Biochemist: The target is a jacalin-type lectin domain-containing protein from Dreissena polymorpha, possibly just one domain of it, and the binder is a 64-residue minibinder.

Target: MISGAGTLYGNNPIHHGLVHFNTTGQNKSMIITGVKLSCGEHLMAIQMQYNNTWGEKYGLCAPDCVYPVTHVDTNEFDSTEWFNRADVSVIDGFPWALTLHTNKRHLPTCGVHSNEPNSARGASLVGIAGYSGCWLDRLQFIWS

Starting binder: MKDPFALTDEQLQKVVNFLSDFFDAMEESGDTFEETMDKLPKAKQHQFWIYLMLFNRHIKKKLQ

Backbone model:
């Protein structure tokens, strides 16, 4: 179980033009009330909702980044539900599959997991950080 | 597991078109590679390197 910033998922050597993000510095004293994932064969983008207000989308920073988004999974919840686990598959250096878990359920998987995904666990998710490019090139979970 | 970088014919054409447009712009301007790259927004700079990786991987796979 982790408190604070967890593992930064994604280590593909291509790093030029990536844009850093961290949602916790902007949203102190706010709680996560939802998540929106842009999905296809790969996780392409993530957007967090804080206090019922949608924040910035990370990933898909250029038009036409080859791989399609086939669906967008939107999940919202109240104060009785919080994220406490994330399962991430890093595929050739990109965090291309993600399953988020709350204290109540697991959300639909975005992307296609490898045989042994990485699991990150904390008491409650308070934010995400990472690097945004054509897709969500690097992703880090920040736990309370 | 499937190749996570696999390209359909349509996707490959998008990659080739993007790379071709970059080099055509460089030739038309007379700029160096670095000058041409620096004129692009960061997202397009990243897109260039990603597309070049995808193209090279595709060619390498076809040669095997």
């Amino acid at each position: 179980m982790i408190s604070g910033a967890g593992t930064l998922y994604g280590n593909n050597p291509i790093h030029h033009g990536l844009v850093h993000f961290n949602t916790t510095g902007q949203n102190k004293s706010m709680i996560i009330t939802g998540v929106k994932l842009s999905c296809g064969e790969h996780l392409m983008a993530i957007q967090m909702q804080y206090n019922n207000t949608w924040g910035e989308k990370y990933g898909l920073c250029a038009p036409d980044c080859v791989y399609p988004v086939t669906h967008v999974d939107t999940n919202e919840f109240d104060s009785t539900e919080w994220f406490n686990r994330a399962d991430v598959s890093v595929i050739d250096g990109f965090p291309w599959a993600l399953t988020l878990h709350t204290n109540k359920r697991h959300l639909p998987t975005c992307g296609v997991h490898s045989n042994e995904p990485n699991s990150a666990r904390g008491a409650s998710l308070v934010g995400i950080a990472g690097y945004s490019g054509c897709w969500l090139d690097r992703l880090q979970f920040i736990w309370s | 597991m499937k190749d996570p970088f696999a390209l359909t014919d349509e996707q490959l054409q998008k990659v080739v078109n993007f790379l071709s447009d970059f080099f055509d712009a460089m030739e038309e301007s007379g700029d160096t590679f670095e000058e041409t790259m620096d004129k692009l927004p960061k997202a397009k700079q990243h897109q260039f390197w990603i597309y070049l990786m995808l193209f090279n991987r595709h060619i390498k796979k076809k040669l095997q």

How does it sit?

Structural biologist: All structures and outcomes here are computed predictions, not measurements. The binder's third helix lies across mostly loop residues of the target, with His46 hydrogen-bonding to target Cys134 and Asp137, and Ile50 against target Ile14, Phe94 and Trp135. The binder's N-terminal loop reaches target Trp96 and Tyr67, and its first helix meets Asp64 and Val66.

Biochemist: Taking that binder as the template, what about tyrosine 51 to histidine with arginine 57 to lysine?

Structural biologist: The pair outperforms in silico and becomes the template. On the third helix, His51 keeps tyrosine's contact with target Val66 but loses Cys65 and the hydrogen bond to Asp64's backbone. Lys57 preserves the salt bridge to target Asp92, while binder Phe5 leaves target Phe94. These contacts don't explain the gain.

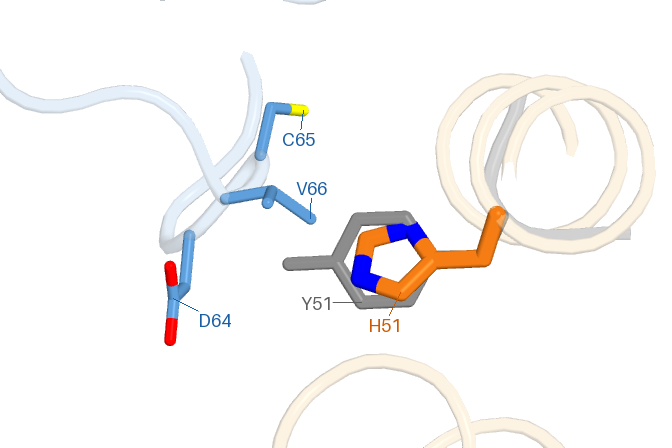
Tyrosine 51 to histidine by target Asp64, Cys65 and Val66, with the old side chain gray, the new orange and the target blue. These views use one predicted model apiece and draw its polar contacts as dashes; some don't hold up in repeat predictions, and the text doesn't count them.

Biochemist: And aspartate 38 to glutamate with lysine 57 to arginine?

Structural biologist: The calculation disfavors them. Position 38, on the second helix, has no lasting target contact either way. Arg57 still pairs with target Asp92, and Phe5 regains target Phe94. Lysine may suit position 57 better, though neither trial isolates it.

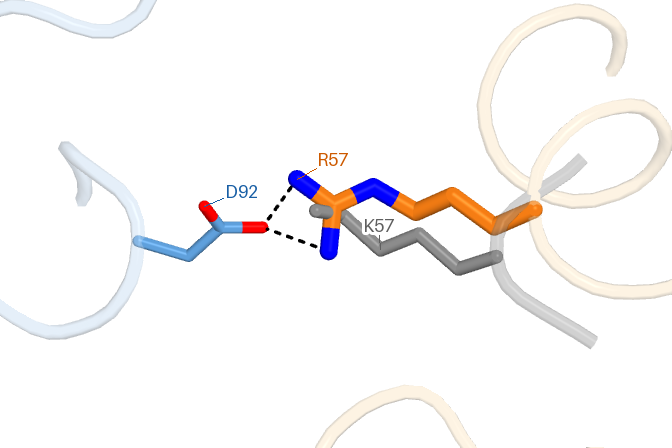
Lysine 57 to arginine beside target Asp92.

Biochemist: Valine 15 to asparagine and alanine 43 to methionine?

Structural biologist: They underperform badly in silico, leaving no reliable pose. In the template, first-helix Val15 touches target Val66 and third-helix Ala43 touches target Ala62. A polar amide may suit Val66 poorly, but either substitution could be responsible.

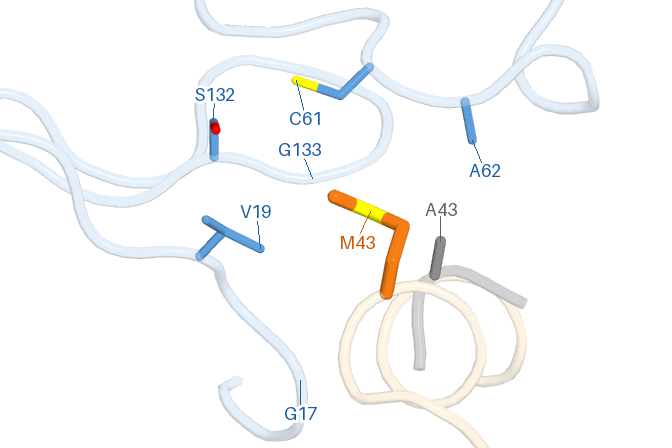
Alanine 43 to methionine near target Cys61, Ala62 and Gly133.

Biochemist: Methionine 1 to leucine, leucine 7 to phenylalanine and leucine 54 to lysine?

Structural biologist: Strongly disfavored by the calculation, with no dependable placement. Met1 only grazes the target, but Leu7 rests on target Tyr67, and Leu54 on Val66 and Tyr67. Lysine plausibly brings an unwelcome charge to that hydrophobic patch.

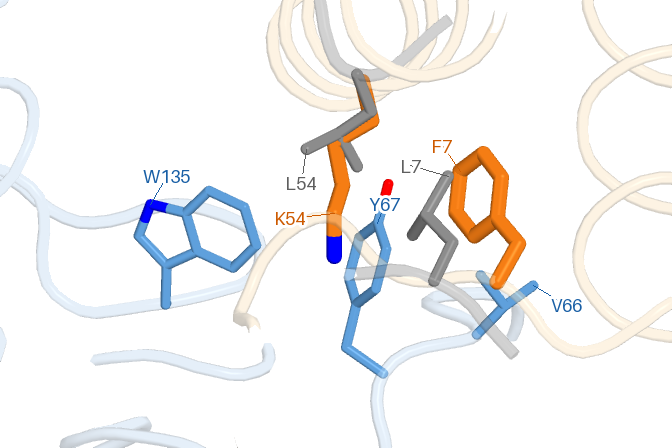
Leucine 54 to lysine and leucine 7 to phenylalanine near target Val66 and Tyr67.

Biochemist: Leucine 7 to phenylalanine with isoleucine 50 to glutamate?

Structural biologist: This variant falls far behind in silico, and its pose is uncertain. Ile50 nestles among target Ile14, Phe94, Cys134 and Trp135, where burying a carboxylate should be costly. Phe7 may also contribute.

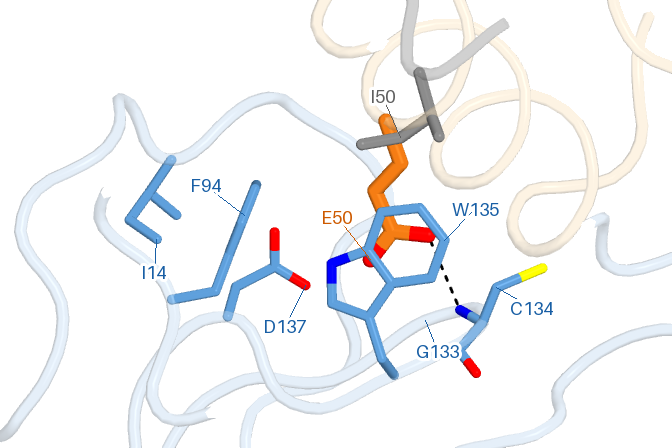
Isoleucine 50 to glutamate among target Ile14, Phe94, Cys134 and Trp135.

Biochemist: Proline 4 to isoleucine and tryptophan 49 to phenylalanine?

Structural biologist: The calculation finds them about level, so the template stays. Ile4 loses proline's packing on target Ile91 and Trp96 and its backbone hydrogen bond to His42. Binder Phe5 and Leu7 also release target Tyr67. Phe49 keeps tryptophan's contacts with target Ile14 and His16, and binder Gln47 gains a hydrogen bond to target Asp64, perhaps compensating.

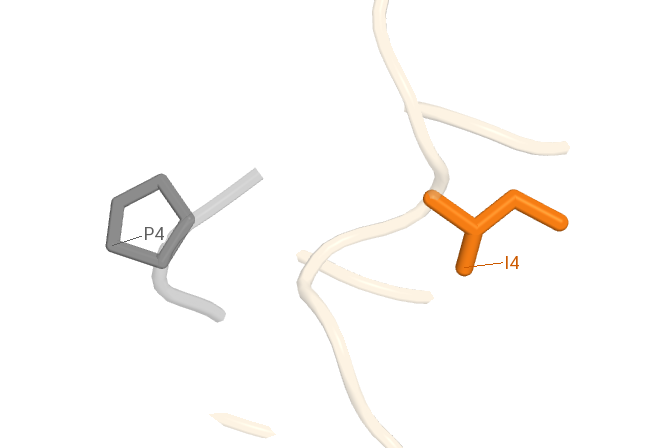
Proline 4 to isoleucine, with the old binder overlaid on the new pose and no target residue close enough to draw.

Biochemist: Histidine 46 to serine with histidine 51 to tyrosine?

Structural biologist: They are heavily disfavored by the calculation, and no convincing pose emerges. His46 hydrogen-bonds to target Asp137 and the backbones of His16 and Cys134, a span too wide for serine. Since the starting binder accommodates Tyr51, Ser46 is the likelier cause.

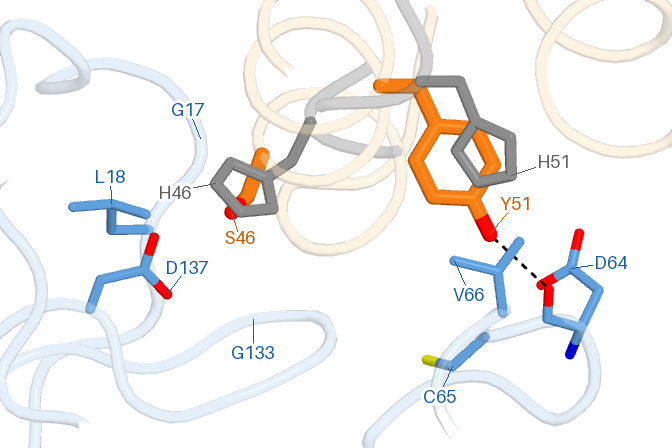
Histidine 46 to serine and histidine 51 to tyrosine near target Leu18, Val66 and Asp137.

Biochemist: Alanine 6 to glutamine, lysine 42 to phenylalanine and histidine 51 to asparagine?

Structural biologist: In silico they underperform severely, without a trustworthy pose. Ala6 skims target Tyr67, Lys42 lies on Gly17, and His51 on Val66. Asparagine may cover that valine less well than a ring, but the effects can't be separated.

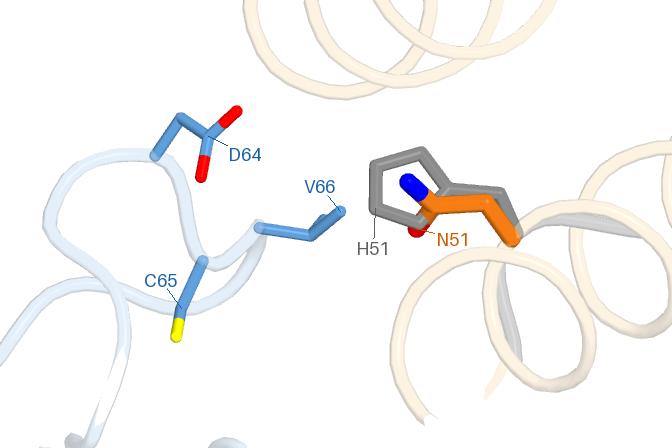
Histidine 51 to asparagine by target Asp64, Cys65 and Val66.

Biochemist: Proline 4 to serine and lysine 14 to phenylalanine?

Structural biologist: The calculation strongly disfavors these, and cannot place the binder reliably. Serine offers little to target Ile91 and Trp96, while phenylalanine removes a positive charge near target Asp64. Yet Ile4 loses that packing with no net penalty, and Lys14 only brushes Asp64, so the cause is unclear.

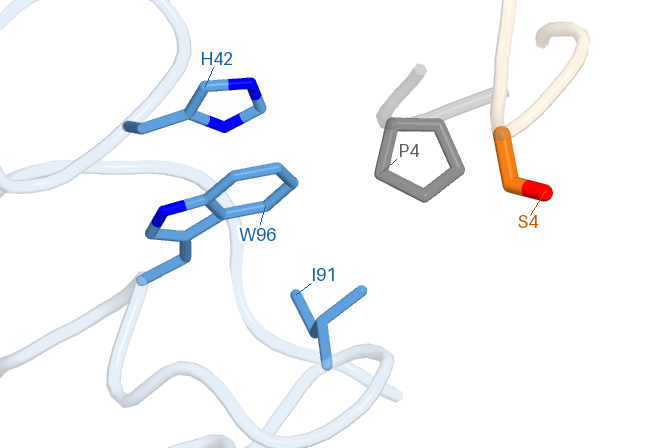
Proline 4 to serine, overlaid on the earlier pose, by target His42, Ile91 and Trp96.

Biochemist: Lysine 44 to leucine with glutamine 47 to asparagine?

Structural biologist: The pair underperforms in silico. Leu44 just reaches target Ala62, where lysine had no steady partner. Asn47 keeps the hydrogen bond to target Asp64's backbone but loses Ala62 and Cys65. Binder His46 and Ile50 also lose target Cys134, suggesting that the shorter amide seats the helix less snugly.

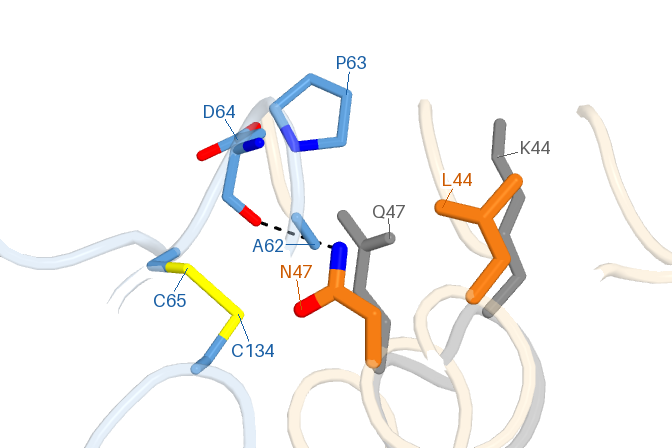
Glutamine 47 to asparagine and lysine 44 to leucine near target Ala62, Asp64 and Cys65.

Biochemist: Lysine 14 to glycine and valine 15 to phenylalanine?

Structural biologist: Sharply disfavored by the calculation, with the pose left unresolved. Glycine may weaken the first helix near target Asp64, and phenylalanine may crowd target Val66, which Val15 already touches.

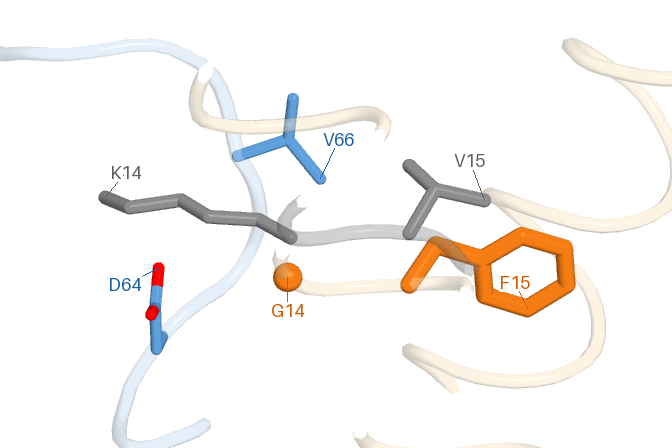
Lysine 14 to glycine and valine 15 to phenylalanine, overlaid on the earlier pose, by target Asp64 and Val66.

Biochemist: Leucine 7 to phenylalanine with lysine 14 to arginine?

Structural biologist: They underperform by a wide margin in silico, giving no credible pose. Arginine preserves the charge near target Asp64, so suspicion falls on the bulkier Phe7 against target Tyr67. Still, every variant changing either position fares badly, and neither changes alone.

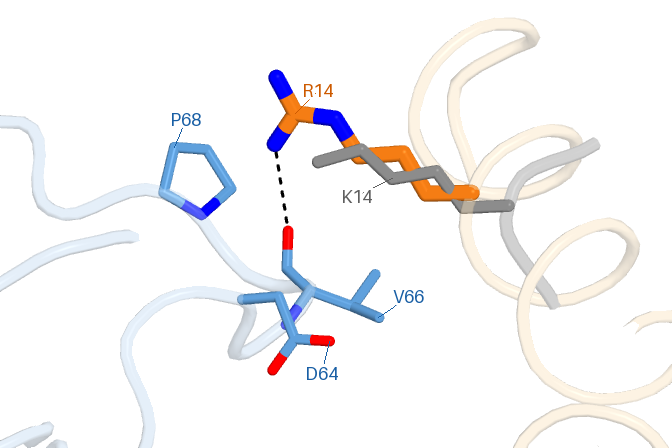
Lysine 14 to arginine near target Asp64, Val66 and Pro68.

Biochemist: Lysine 42 to proline and alanine 43 to leucine?

Structural biologist: The calculation favors this pair, which becomes the template. Lys42 lay against target Gly17, whereas Pro42 only skims His16 and Gly17. Leu43 meets target Gly133 in place of alanine's Ala62. Leucine may fill the space better, and proline may be tolerated early in the helix, but the credit is shared.

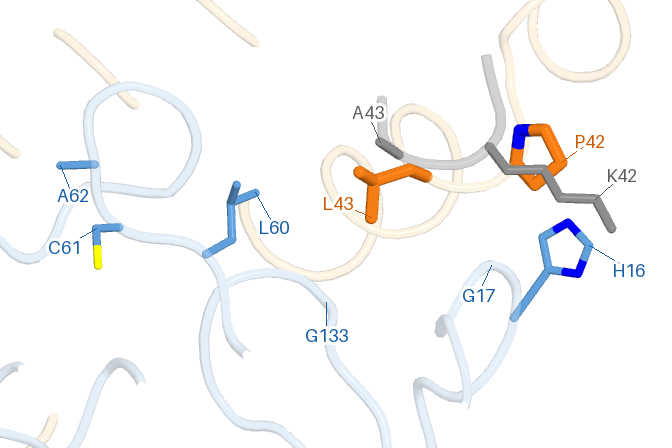
Alanine 43 to leucine and lysine 42 to proline near target Gly17, Ala62 and Gly133.

Biochemist: Glutamine 47 to asparagine with isoleucine 50 to histidine?

Structural biologist: These lag far behind in silico, with no secure pose. Gln47 packs against target Cys65 and Cys134, and asparagine has less reach. Histidine puts a polar ring into Ile50's hydrophobic site by target Phe94 and Trp135. Both could hurt.

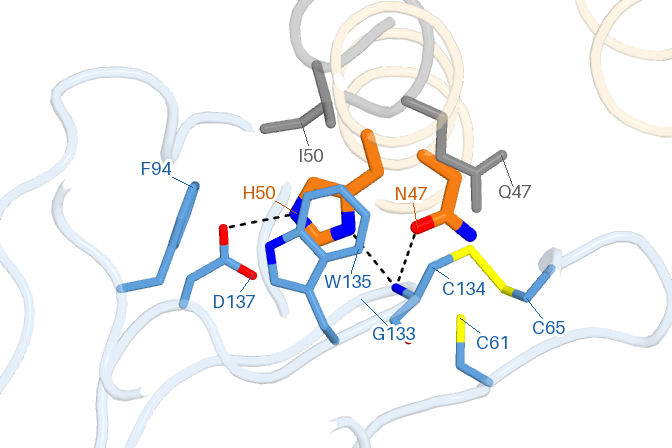
Isoleucine 50 to histidine and glutamine 47 to asparagine near target Cys65, Phe94, Cys134 and Trp135.

Biochemist: Proline 4 to tyrosine, lysine 44 to glutamate and isoleucine 50 to valine?

Structural biologist: Together they are strongly favored by the calculation and become the template. Tyr4 keeps proline's contacts, adds packing on target His42 and Val112, and hydrogen-bonds to the backbones of Val112, His113 and Ser114. Binder Lys2 gains target Val112, and Gln47 bonds to target Pro63's backbone. Glu44 gives up a salt bridge that Lys44 makes to target Asp64 in the preceding template, and Val50 loses target Phe94. Tyrosine's ring and hydroxyl seem the likeliest source of the gain, though nothing isolates them.

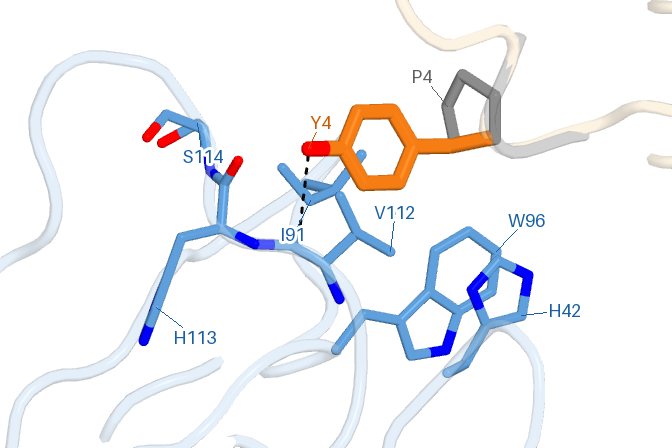
Proline 4 to tyrosine among target His42, Ile91, Trp96, Val112, His113 and Ser114.

Biochemist: Glutamine 11 to lysine, threonine 36 to valine and histidine 46 to serine?

Structural biologist: They greatly underperform in silico. Lys11 keeps target Val66 and adds Tyr67 and a salt bridge to Glu41, while binder Lys2 loses Glu41 and Val112. Position 36 stays off the interface. Ser46 retains target Gly133 and the backbone bond to Cys134, but loses Ile14, His16, Leu18 and Asp137. Binder Tyr4 also loses its bond to target His42. Small gains elsewhere apparently cannot replace histidine's network.

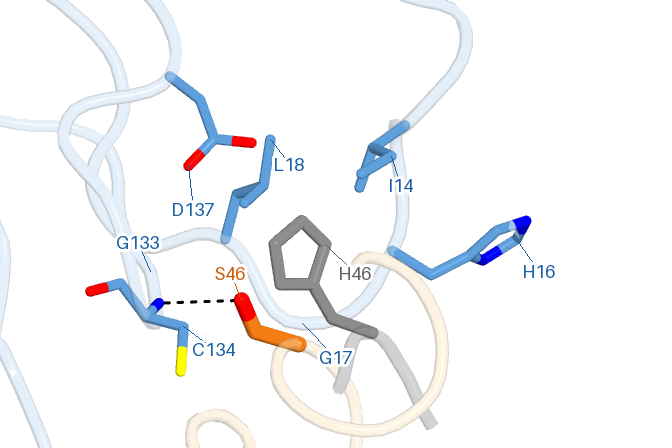
Histidine 46 to serine among target His16, Leu18, Gly133, Cys134 and Asp137.

Biochemist: Which design is best overall?

Structural biologist: The template carrying Tyr4, Pro42, Leu43, Glu44, Val50, His51 and Lys57. It far outperforms the start in silico, with a confidently predicted interface.

Final binder: MKDYFALTDEQLQKVVNFLSDFFDAMEESGDTFEETMDKLPPLEQHQFWVHLMLFNKHIKKKLQ

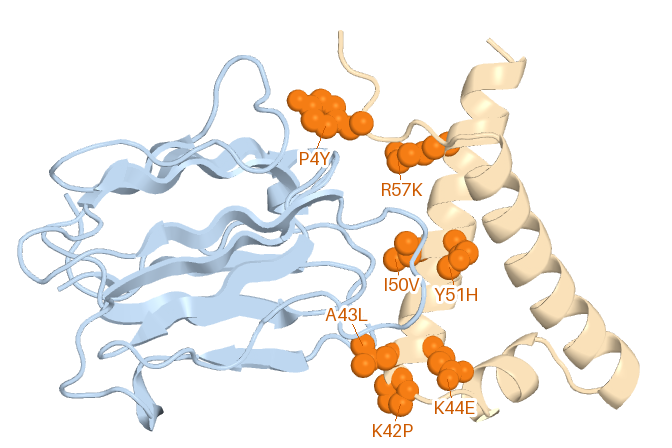
The final complex, with the target pale blue, the binder pale orange and side chains differing from the start as orange spheres.

Biochemist: So what does this target want?

Structural biologist: The predictions favor a third helix with His46 bonding to target Asp137 and nearby backbone, and Gln47 reaching the target's Pro63 to Cys65 stretch. They favor aliphatic side chains at binder positions 43, 50 and 54, facing target Ala62, Trp135 and Tyr67 respectively. Binder Val15 and His51 cover target Val66, and Lys57 pairs with target Asp92. In the binder's loop, Tyr4 combines packing on target Trp96 with hydrogen bonds around His113.

They disfavor variants with polar or charged residues at binder positions 50 or 54, shorter side chains at 46 or 47, phenylalanine at 7, or replacements at 14 or 15. Because substitutions always come in combination, each preference remains an inference.